# Fitting a nanobody to a helix and loop of a UPF0102 protein

The surface this nanobody covers has two parts: a helical stretch near the target's N terminus, where leucines lie among charged side chains, and a loop near its C terminus that offers more leucines. The target is UPF0102 protein B6I35_08590, from Chloroflexota. All structures and outcomes here are computed rather than measured, and real binding may differ.

Target sequence: MSKSRKGLGRLGEELAARKLEAMGYHIHERNWRCPLGEVDIVAKDGDVLAFVEVKTRRGRQFGTPEEAITPAKQTKLIDLAATYVQENDWPGDWRIDVAAVELTSGGKLLRLNIIKNAVGEC

Starting nanobody: EVQLVESGGGLVQPGRSLTLSCAASGFPVSENLMGWYRQAPGKQRELVAAIIDGVTEYADSVKGRFTISRDNAKNSIYLQMNSLRPEDTALYYCAALVITYGPDKDYWGQGTQVTVSS

The two are predicted to dock like this:
Amino acid sequence: MSKSRKGLGRLGEELAARKLEAMGYHIHERNWRCPLGEVDIVAKDGDVLAFVEVKTRRGRQFGTPEEAITPAKQTKLIDLAATYVQENDWPGDWRIDVAAVELTSGGKLLRLNIIKNAVGEC
Amino acid sequence: EVQLVESGGGLVQPGRSLTLSCAASGFPVSENLMGWYRQAPGKQRELVAAIIDGVTEYADSVKGRFTISRDNAKNSIYLQMNSLRPEDTALYYCAALVITYGPDKDYWGQGTQVTVSS
Repeated sequence: MSKSRKGLGRLGEELAARKLEAMGYHIHERNWRCPLGEVDIVAKDGDVLAFVEVKTRRGRQFGTPEEAITPAKQTKLIDLAATYVQENDWPGDWRIDVAAVELTSGGKLLRLNIIKNAVGEC
Repeated sequence: EVQLVESGGGLVQPGRSLTLSCAASGFPVSENLMGWYRQAPGKQRELVAAIIDGVTEYADSVKGRFTISRDNAKNSIYLQMNSLRPEDTALYYCAALVITYGPDKDYWGQGTQVTVSS
């Protein structure tokens, strides 16, 4: 089932997926769900499994993508990733990335940035 | 080497329709973000419609009236504009965002004028 949000969020997720592929990631899942919630993209970056949260913004905003993710959402993403890793018997490392998609008013094209290891510790 | 060539603009009366076309060369429209932007006199350029891999987005002001589409065989995109209003008067640009490993690249056409007046 697709998410209920329209247009903008779906566009941001498609752009994020394309950028990840261009950077050499291999997409495993889109909109993966379990009882705890949903992960936007699950992808392999070399030997590391990346759980990618797509953040789409309208207009120009300052700050980092981490500042836009609440502590509760960060904990949720970690729990989702751990659930996926366990369900799929993933033996390697994993991390959480953010794909920041910035839509600007006033005619600029989209800006797209992938922030590796954006949530959790390292 | 990358070109975007718009056509189909003109003068039309309110309530009528136009179809804009954009022929792309130097990259496949099927693999990249394509869009239509417009700029009215004294205003900033704004997104009208965008398409990537079957996913579309529209500005609220045109939703339900305009439809973006893609023809991969002709490497072209289109904007069907129905129920045109005077506030749709603008220079309409075809644009592409070509996604790369490094910095993404923006390309713009020269624009085609749409004038809606009685």

Residues are numbered sequentially along each chain, without an antibody numbering scheme. Each candidate is made from the best design so far and ranked against it.

## CDR3 across the helix and loop

In the binder's CDR3, Leu97 rests on target Leu109 and Leu110, and Ile99 on target Arg18 and Lys19. Could L97I+I99E boost affinity for the target?

Prediction: No, it likely reduces binding sharply. No reliable pose emerges, so the new contacts are unknown. Glutamate might seem suited to two basic neighbours, but their long hydrocarbon stems may prefer a nonpolar partner. Either swap could be responsible.

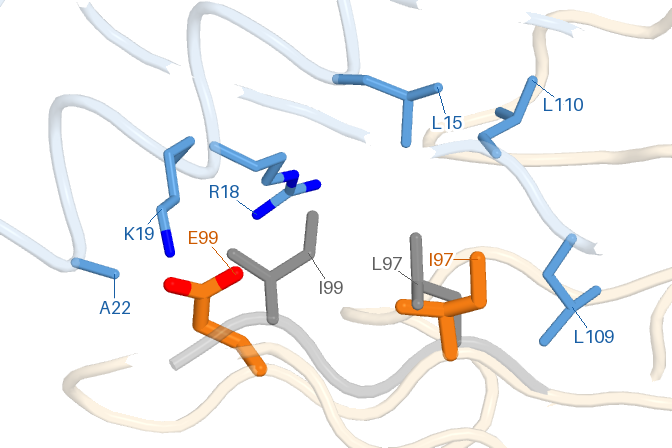
L97I+I99E laid onto the earlier pose, with old side chains gray, new ones orange, and target Leu15, Arg18, Lys19, Ala22, Leu109 and Leu110 blue. Throughout, dashed lines are the polar contacts of just the one model drawn; the description keeps to bonds found in a majority of the models.

Further along CDR3, Asp106 lies against target Leu109. Will D106V let the binder engage the target more strongly?

Prediction: Yes, more strongly, and D106V is carried forward. Val106 meets target Leu110, while binder Leu33, Ile52 and Asp53 gain packing against target Leu11, Leu15 and Glu14, respectively. Valine may suit the loop's leucines better than a short, charged aspartate, though the closer fit along the helix could also explain the gain.

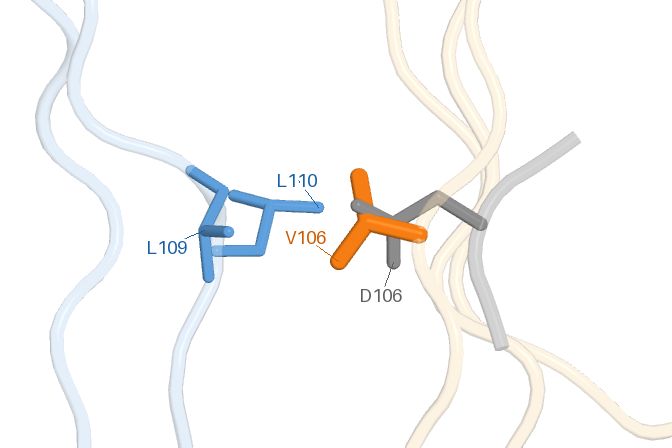
D106V beside target Leu109 and Leu110.

## CDR2 and the tip of CDR3

Ile52 in CDR2 covers target Leu11, Glu14 and Leu15, while the backbone of Gly102 in CDR3 hydrogen-bonds to target Lys19. What's the likely effect of I52Q+G102D?

Prediction: Likely a large loss in binding, with no dependable pose. Glutamine brings a polar group to a leucine patch, and aspartate restricts a backbone that glycine leaves flexible. Either could be the cause.

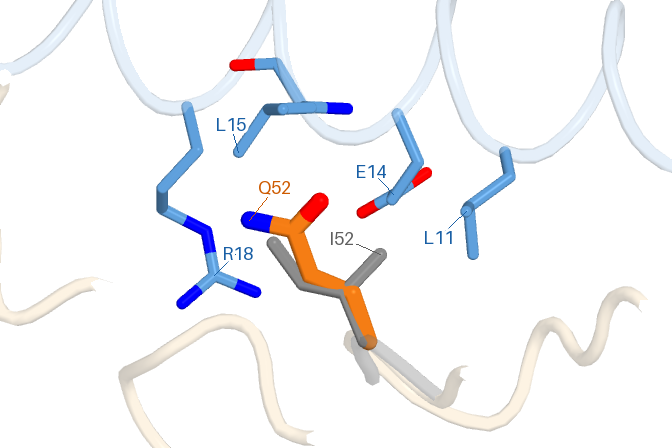
I52Q laid onto the earlier pose, near target Leu11, Glu14, Leu15 and Arg18.

Val55 in CDR2 sits against target Arg10, Leu11 and Glu14, and Tyr101 in CDR3 only grazes target Lys19, Ala22 and Met23. Does V55D+Y101W bind more tightly or more loosely than the best design so far?

Prediction: Far more loosely, and the binder cannot be placed with confidence. Aspartate may be repelled by target Glu14 and poorly accommodated beside Leu11, although the bulky tryptophan could contribute too.

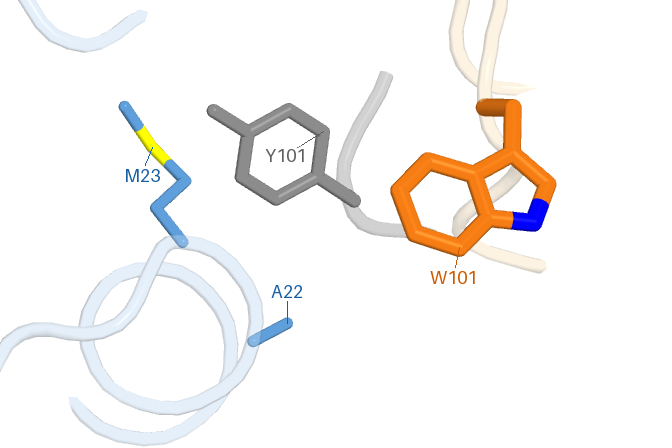
Y101W laid onto the earlier pose, near target Ala22 and Met23.

Two CDR2 residues make only marginal contact, Ile51 with target Leu11 and Ala59 with target Arg58. Compare I51W+A59Q with the best design so far: which binds more tightly?

Prediction: The best design so far does. Trp51 finds no consistent target contact, and Gln59 still only brushes target Arg58. These contacts do not explain the loss.

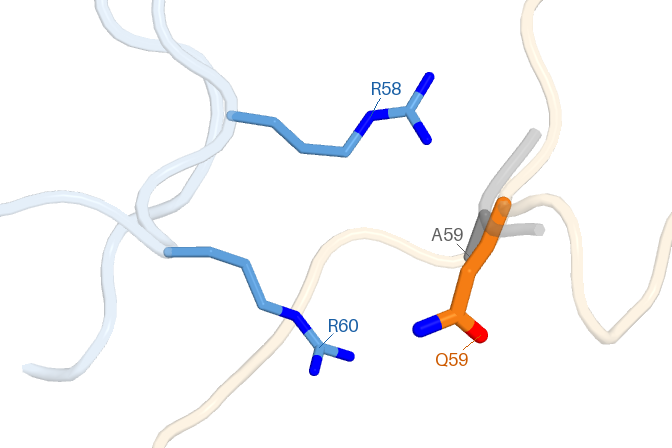
A59Q with target Arg58 and Arg60.

Asp53 in CDR2 forms a salt bridge with target Arg18 but also presses against the like-charged Glu14. Binder Tyr101 skims target Lys19, Ala22 and Met23. Does D53R+Y101P damage binding?

Prediction: It doesn't; binding improves, and both swaps join D106V. Arg53 forms salt bridges with target Glu14 and Glu21, and Pro101 settles on target Ala22. Binder Ile52 gains contact with target Arg18, while binder Leu33 loses target Leu11. Pairing with the glutamates plausibly outweighs the new repulsion from target Arg18, but proline's share cannot be separated out.

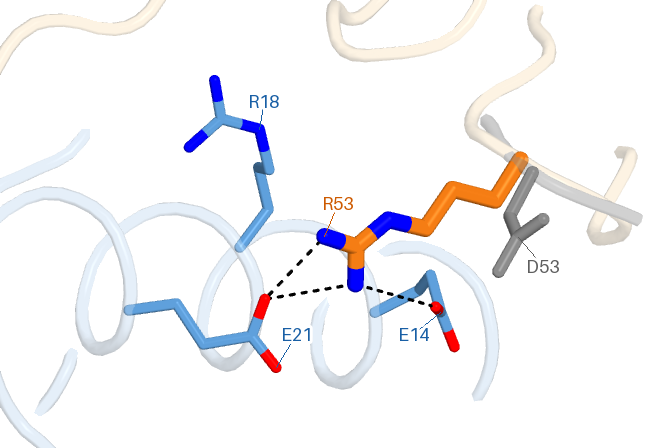
D53R among target Glu14, Arg18 and Glu21.

## CDR3 against target Arg18 and Lys19

Binder Ile99 lies against target Arg18 and Lys19. Could I99R boost affinity for the target?

Prediction: No, it likely reduces binding greatly. There is no trustworthy pose to inspect, but a long, positive side chain beside two positive residues probably brings both crowding and repulsion.

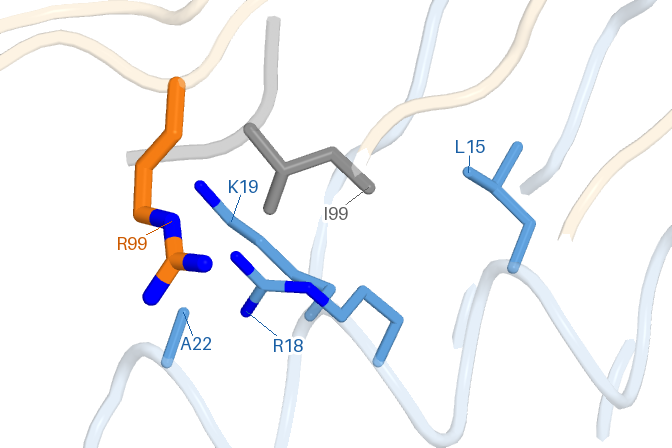
I99R laid onto the earlier pose, near target Leu15, Arg18, Lys19 and Ala22.

Tyrosine would offer the same target pair, Arg18 and Lys19, an uncharged ring in place of Ile99. Will I99Y let the binder engage more strongly?

Prediction: No, much less strongly. Tyr99 keeps both neighbours and also reaches target Leu15 and Leu112. Binder Gln44 gains target Gly106, but Pro101 loses its packing on target Ala22. Wider contact is therefore no guarantee of a better design. Taken together, the candidates at position 99 suggest a site suited to a compact, nonpolar side chain.

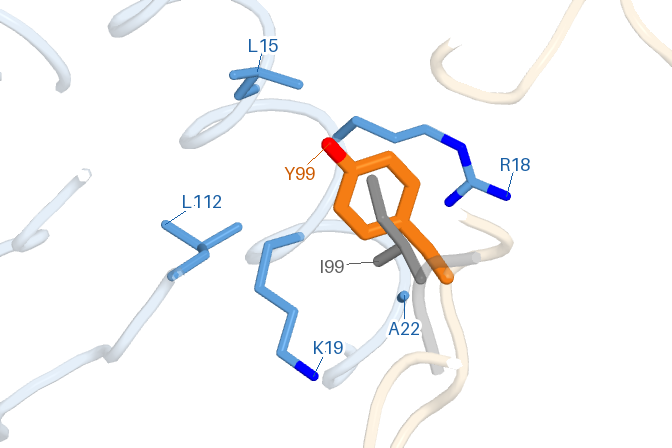
I99Y with target Leu15, Arg18, Lys19, Ala22 and Leu112.

## Around target Leu11 and Glu14

In CDR2, Ile52 now contacts target Glu14, Leu15 and Arg18, and Val55 contacts target Arg10, Leu11 and Glu14. What's the likely effect of I52F+V55F?

Prediction: Likely no real change, so neither swap is kept. Both rings retain the old contacts, and Phe52 adds target Leu11. The binder gains some packing around the target loop, but its losses include the salt bridge from Arg53 to target Glu21 and a backbone hydrogen bond from Glu31 to target Arg18. Gains and losses may cancel.

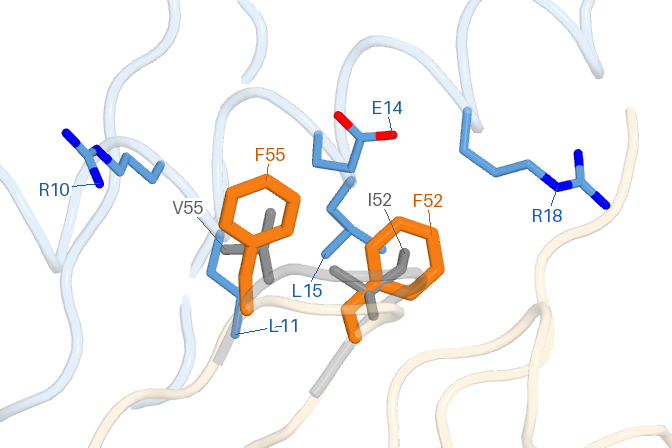
I52F+V55F against target Arg10, Leu11, Glu14, Leu15 and Arg18.

Ala50 in CDR2 just reaches target Leu11, and Ala96 in CDR3 has no lasting contact with the target. Which binds more tightly, A50M+A96L or the best design so far?

Prediction: The best design so far. Met50 does meet target Leu11, while Leu96 stays out of the interface. Although binder Ile99 gains target Leu112, binder Leu33, Ile52 and Arg53 lose packing against target Leu110, Leu15 and Glu14, respectively. The added bulk may displace its neighbours.

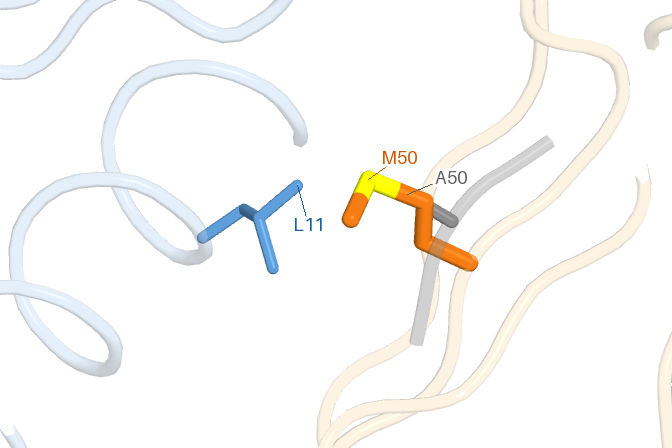
A50M beside target Leu11.

Binder Ile52 lies over target Glu14, Leu15 and Arg18, and its neighbour Arg53 pairs with target Glu14 and Glu21. Does I52N+R53H damage binding?

Prediction: It does; binding suffers badly, and no convincing pose remains. Asparagine offers less nonpolar surface, and the shorter, mostly neutral histidine is unlikely to keep arginine's salt bridges. Both may matter.

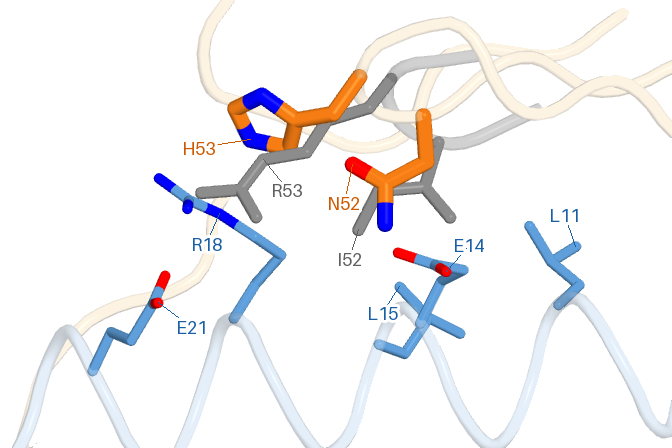
I52N+R53H laid onto the earlier pose, near target Leu11, Glu14, Leu15, Arg18 and Glu21.

Alanine would leave binder position 52 nonpolar, with a smaller side chain facing target Glu14, Leu15 and Arg18. Could I52A boost affinity?

Prediction: No, it likely reduces binding. Ala52 scarcely reaches target Leu11, Glu14 and Leu15, although binder Leu33 regains target Leu11. Because this swap stands alone, it suggests that position 52 needs enough bulk to reach the helix.

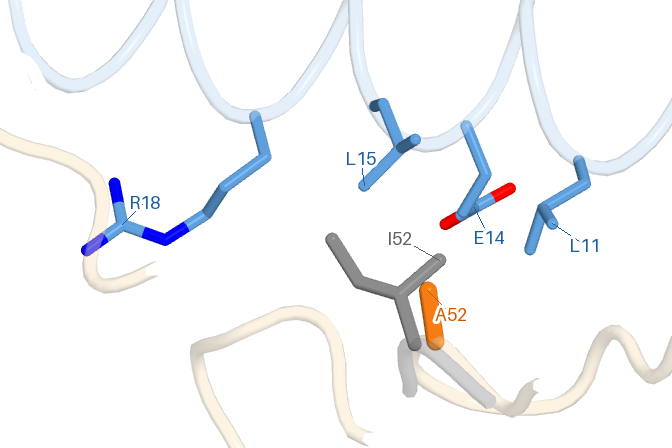
I52A facing target Leu11, Glu14, Leu15 and Arg18.

## CDR3 and CDR1 near the end of the helix

Pro101 in CDR3 rests on target Ala22. Will P101A let the binder engage the target more strongly?

Prediction: No, about as strongly, and proline stays. Ala101 makes only glancing contact with target Lys19, Ala22 and Met23, so neither proline's rigidity nor its packing appears essential.

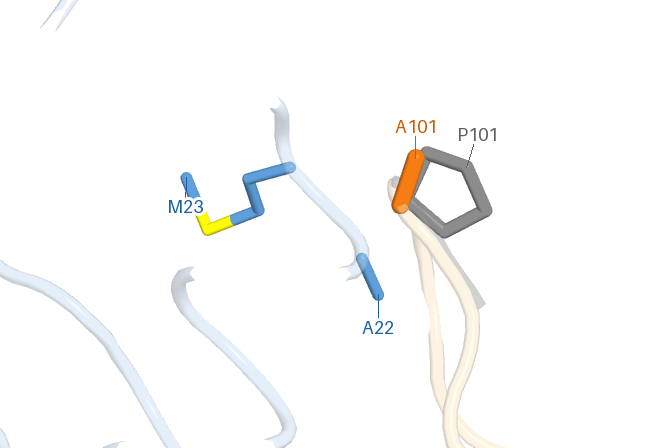
P101A near target Ala22 and Met23.

Next door, binder Thr100 hydrogen-bonds through its backbone to target Lys19. What's the likely effect of T100E?

Prediction: Likely no real change, and the swap is set aside. Glu100 keeps the hydrogen bond and adds no salt bridge. A bond made by the backbone can often survive a change of side chain.

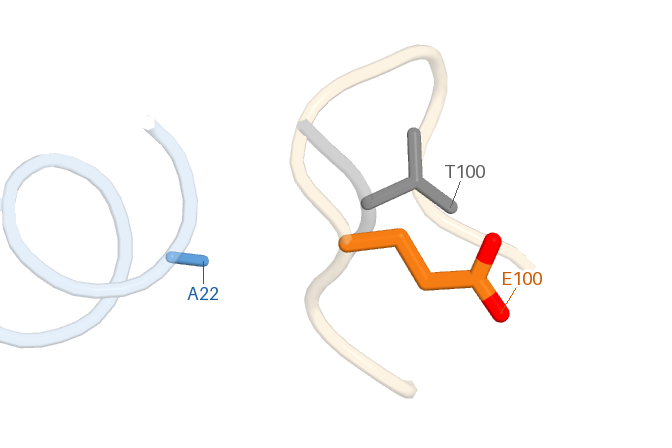
T100E with target Ala22.

In CDR1, Asn32 lightly touches target Arg18. Does N32H bind more tightly or more loosely than the best design so far?

Prediction: Neither; it binds about as well, and asparagine stays. His32 touches target Arg18 just as lightly, which suggests a peripheral position.

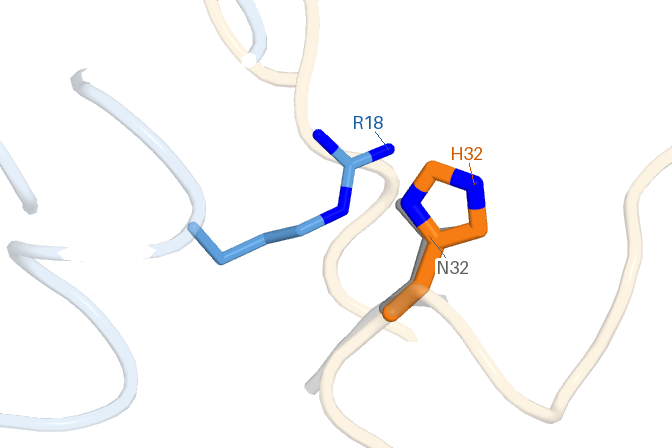
N32H near target Arg18.

Return to binder Thr100 and its backbone bond to target Lys19. Compare T100Q with the best design so far: which binds more tightly?

Prediction: Neither; they look equivalent, and threonine stays. Gln100 makes the same bond as threonine and glutamate, supporting the idea that the backbone does the work here.

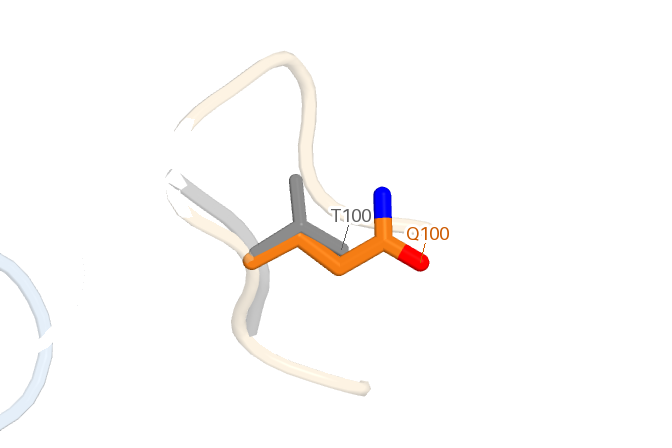
T100Q, with no target residue close enough to be drawn.

## The start of the helix and the target loop

Glu57 in CDR2 lies against target Gly7 and Leu8, and Val106 in CDR3 now rests on target Leu109. Does E57L+V106E damage binding?

Prediction: It doesn't; binding improves, and both swaps are kept. Leu57 retains the old contacts and adds target Leu11, which binder Leu33 and Ile52 now also reach. Glu106 still lies on target Leu109. A nonpolar cluster around target Leu11 is a plausible source of the gain, but the swaps are not tested apart. Glutamate, longer than the original aspartate, may pack with its stem while holding its charge clear.

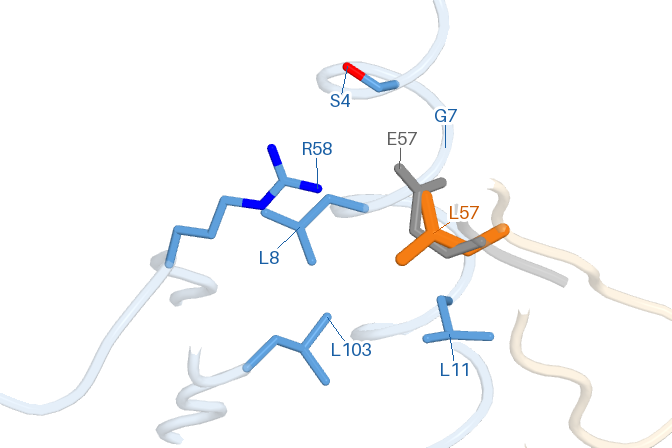
E57L with target Ser4, Gly7, Leu8, Leu11, Arg58 and Leu103.

## The whole interface

The best design overall carries D53R+E57L+Y101P+D106E relative to the start. It is predicted to bind far better than the starting nanobody, and its interface is modelled with confidence.

Final sequence: EVQLVESGGGLVQPGRSLTLSCAASGFPVSENLMGWYRQAPGKQRELVAAIIRGVTLYADSVKGRFTISRDNAKNSIYLQMNSLRPEDTALYYCAALVITPGPDKEYWGQGTQVTVSS

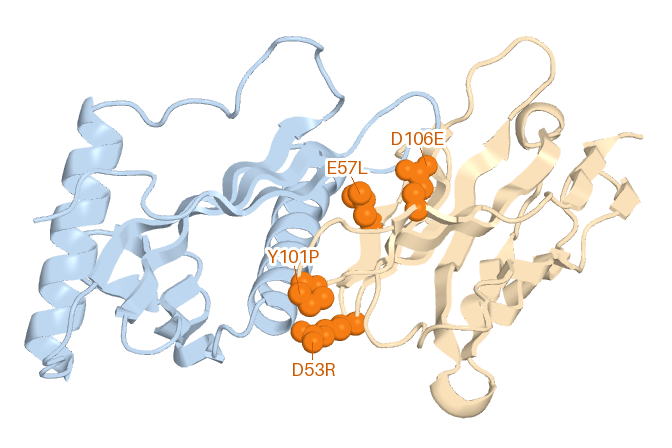
The final complex, with the target pale blue, the binder pale orange and side chains that differ from the start as orange spheres.

The predictions favor a binder that covers target Leu8, Leu11 and Leu15 with nonpolar side chains, here Leu33, Ile52, Val55 and Leu57. Position 52 appears to need bulk, and phenylalanines at 52 and 55 are tolerated together. On the target loop, binder Tyr37, Ala95, Leu97, Glu106 and Trp108 cover Leu109 and Leu110.

Around this core, they favor matched charges: binder Arg53 with target Glu14 and Glu21, binder Glu31 with target Arg18, and binder Asp104 with target Lys19, though the last two pairs are never varied. The backbones of binder residues 100 and 102 also hold target Lys19. Binder positions 32 and 100 accept the swaps tried, and 101 accepts proline or alanine.

Finally, the predictions favor keeping the compact isoleucine at binder position 99, avoiding charged or large aromatic replacements. With less certainty, since the evidence comes from paired swaps, they also argue against polar side chains at 52 and 55 and extra bulk at 50, 51 and 96.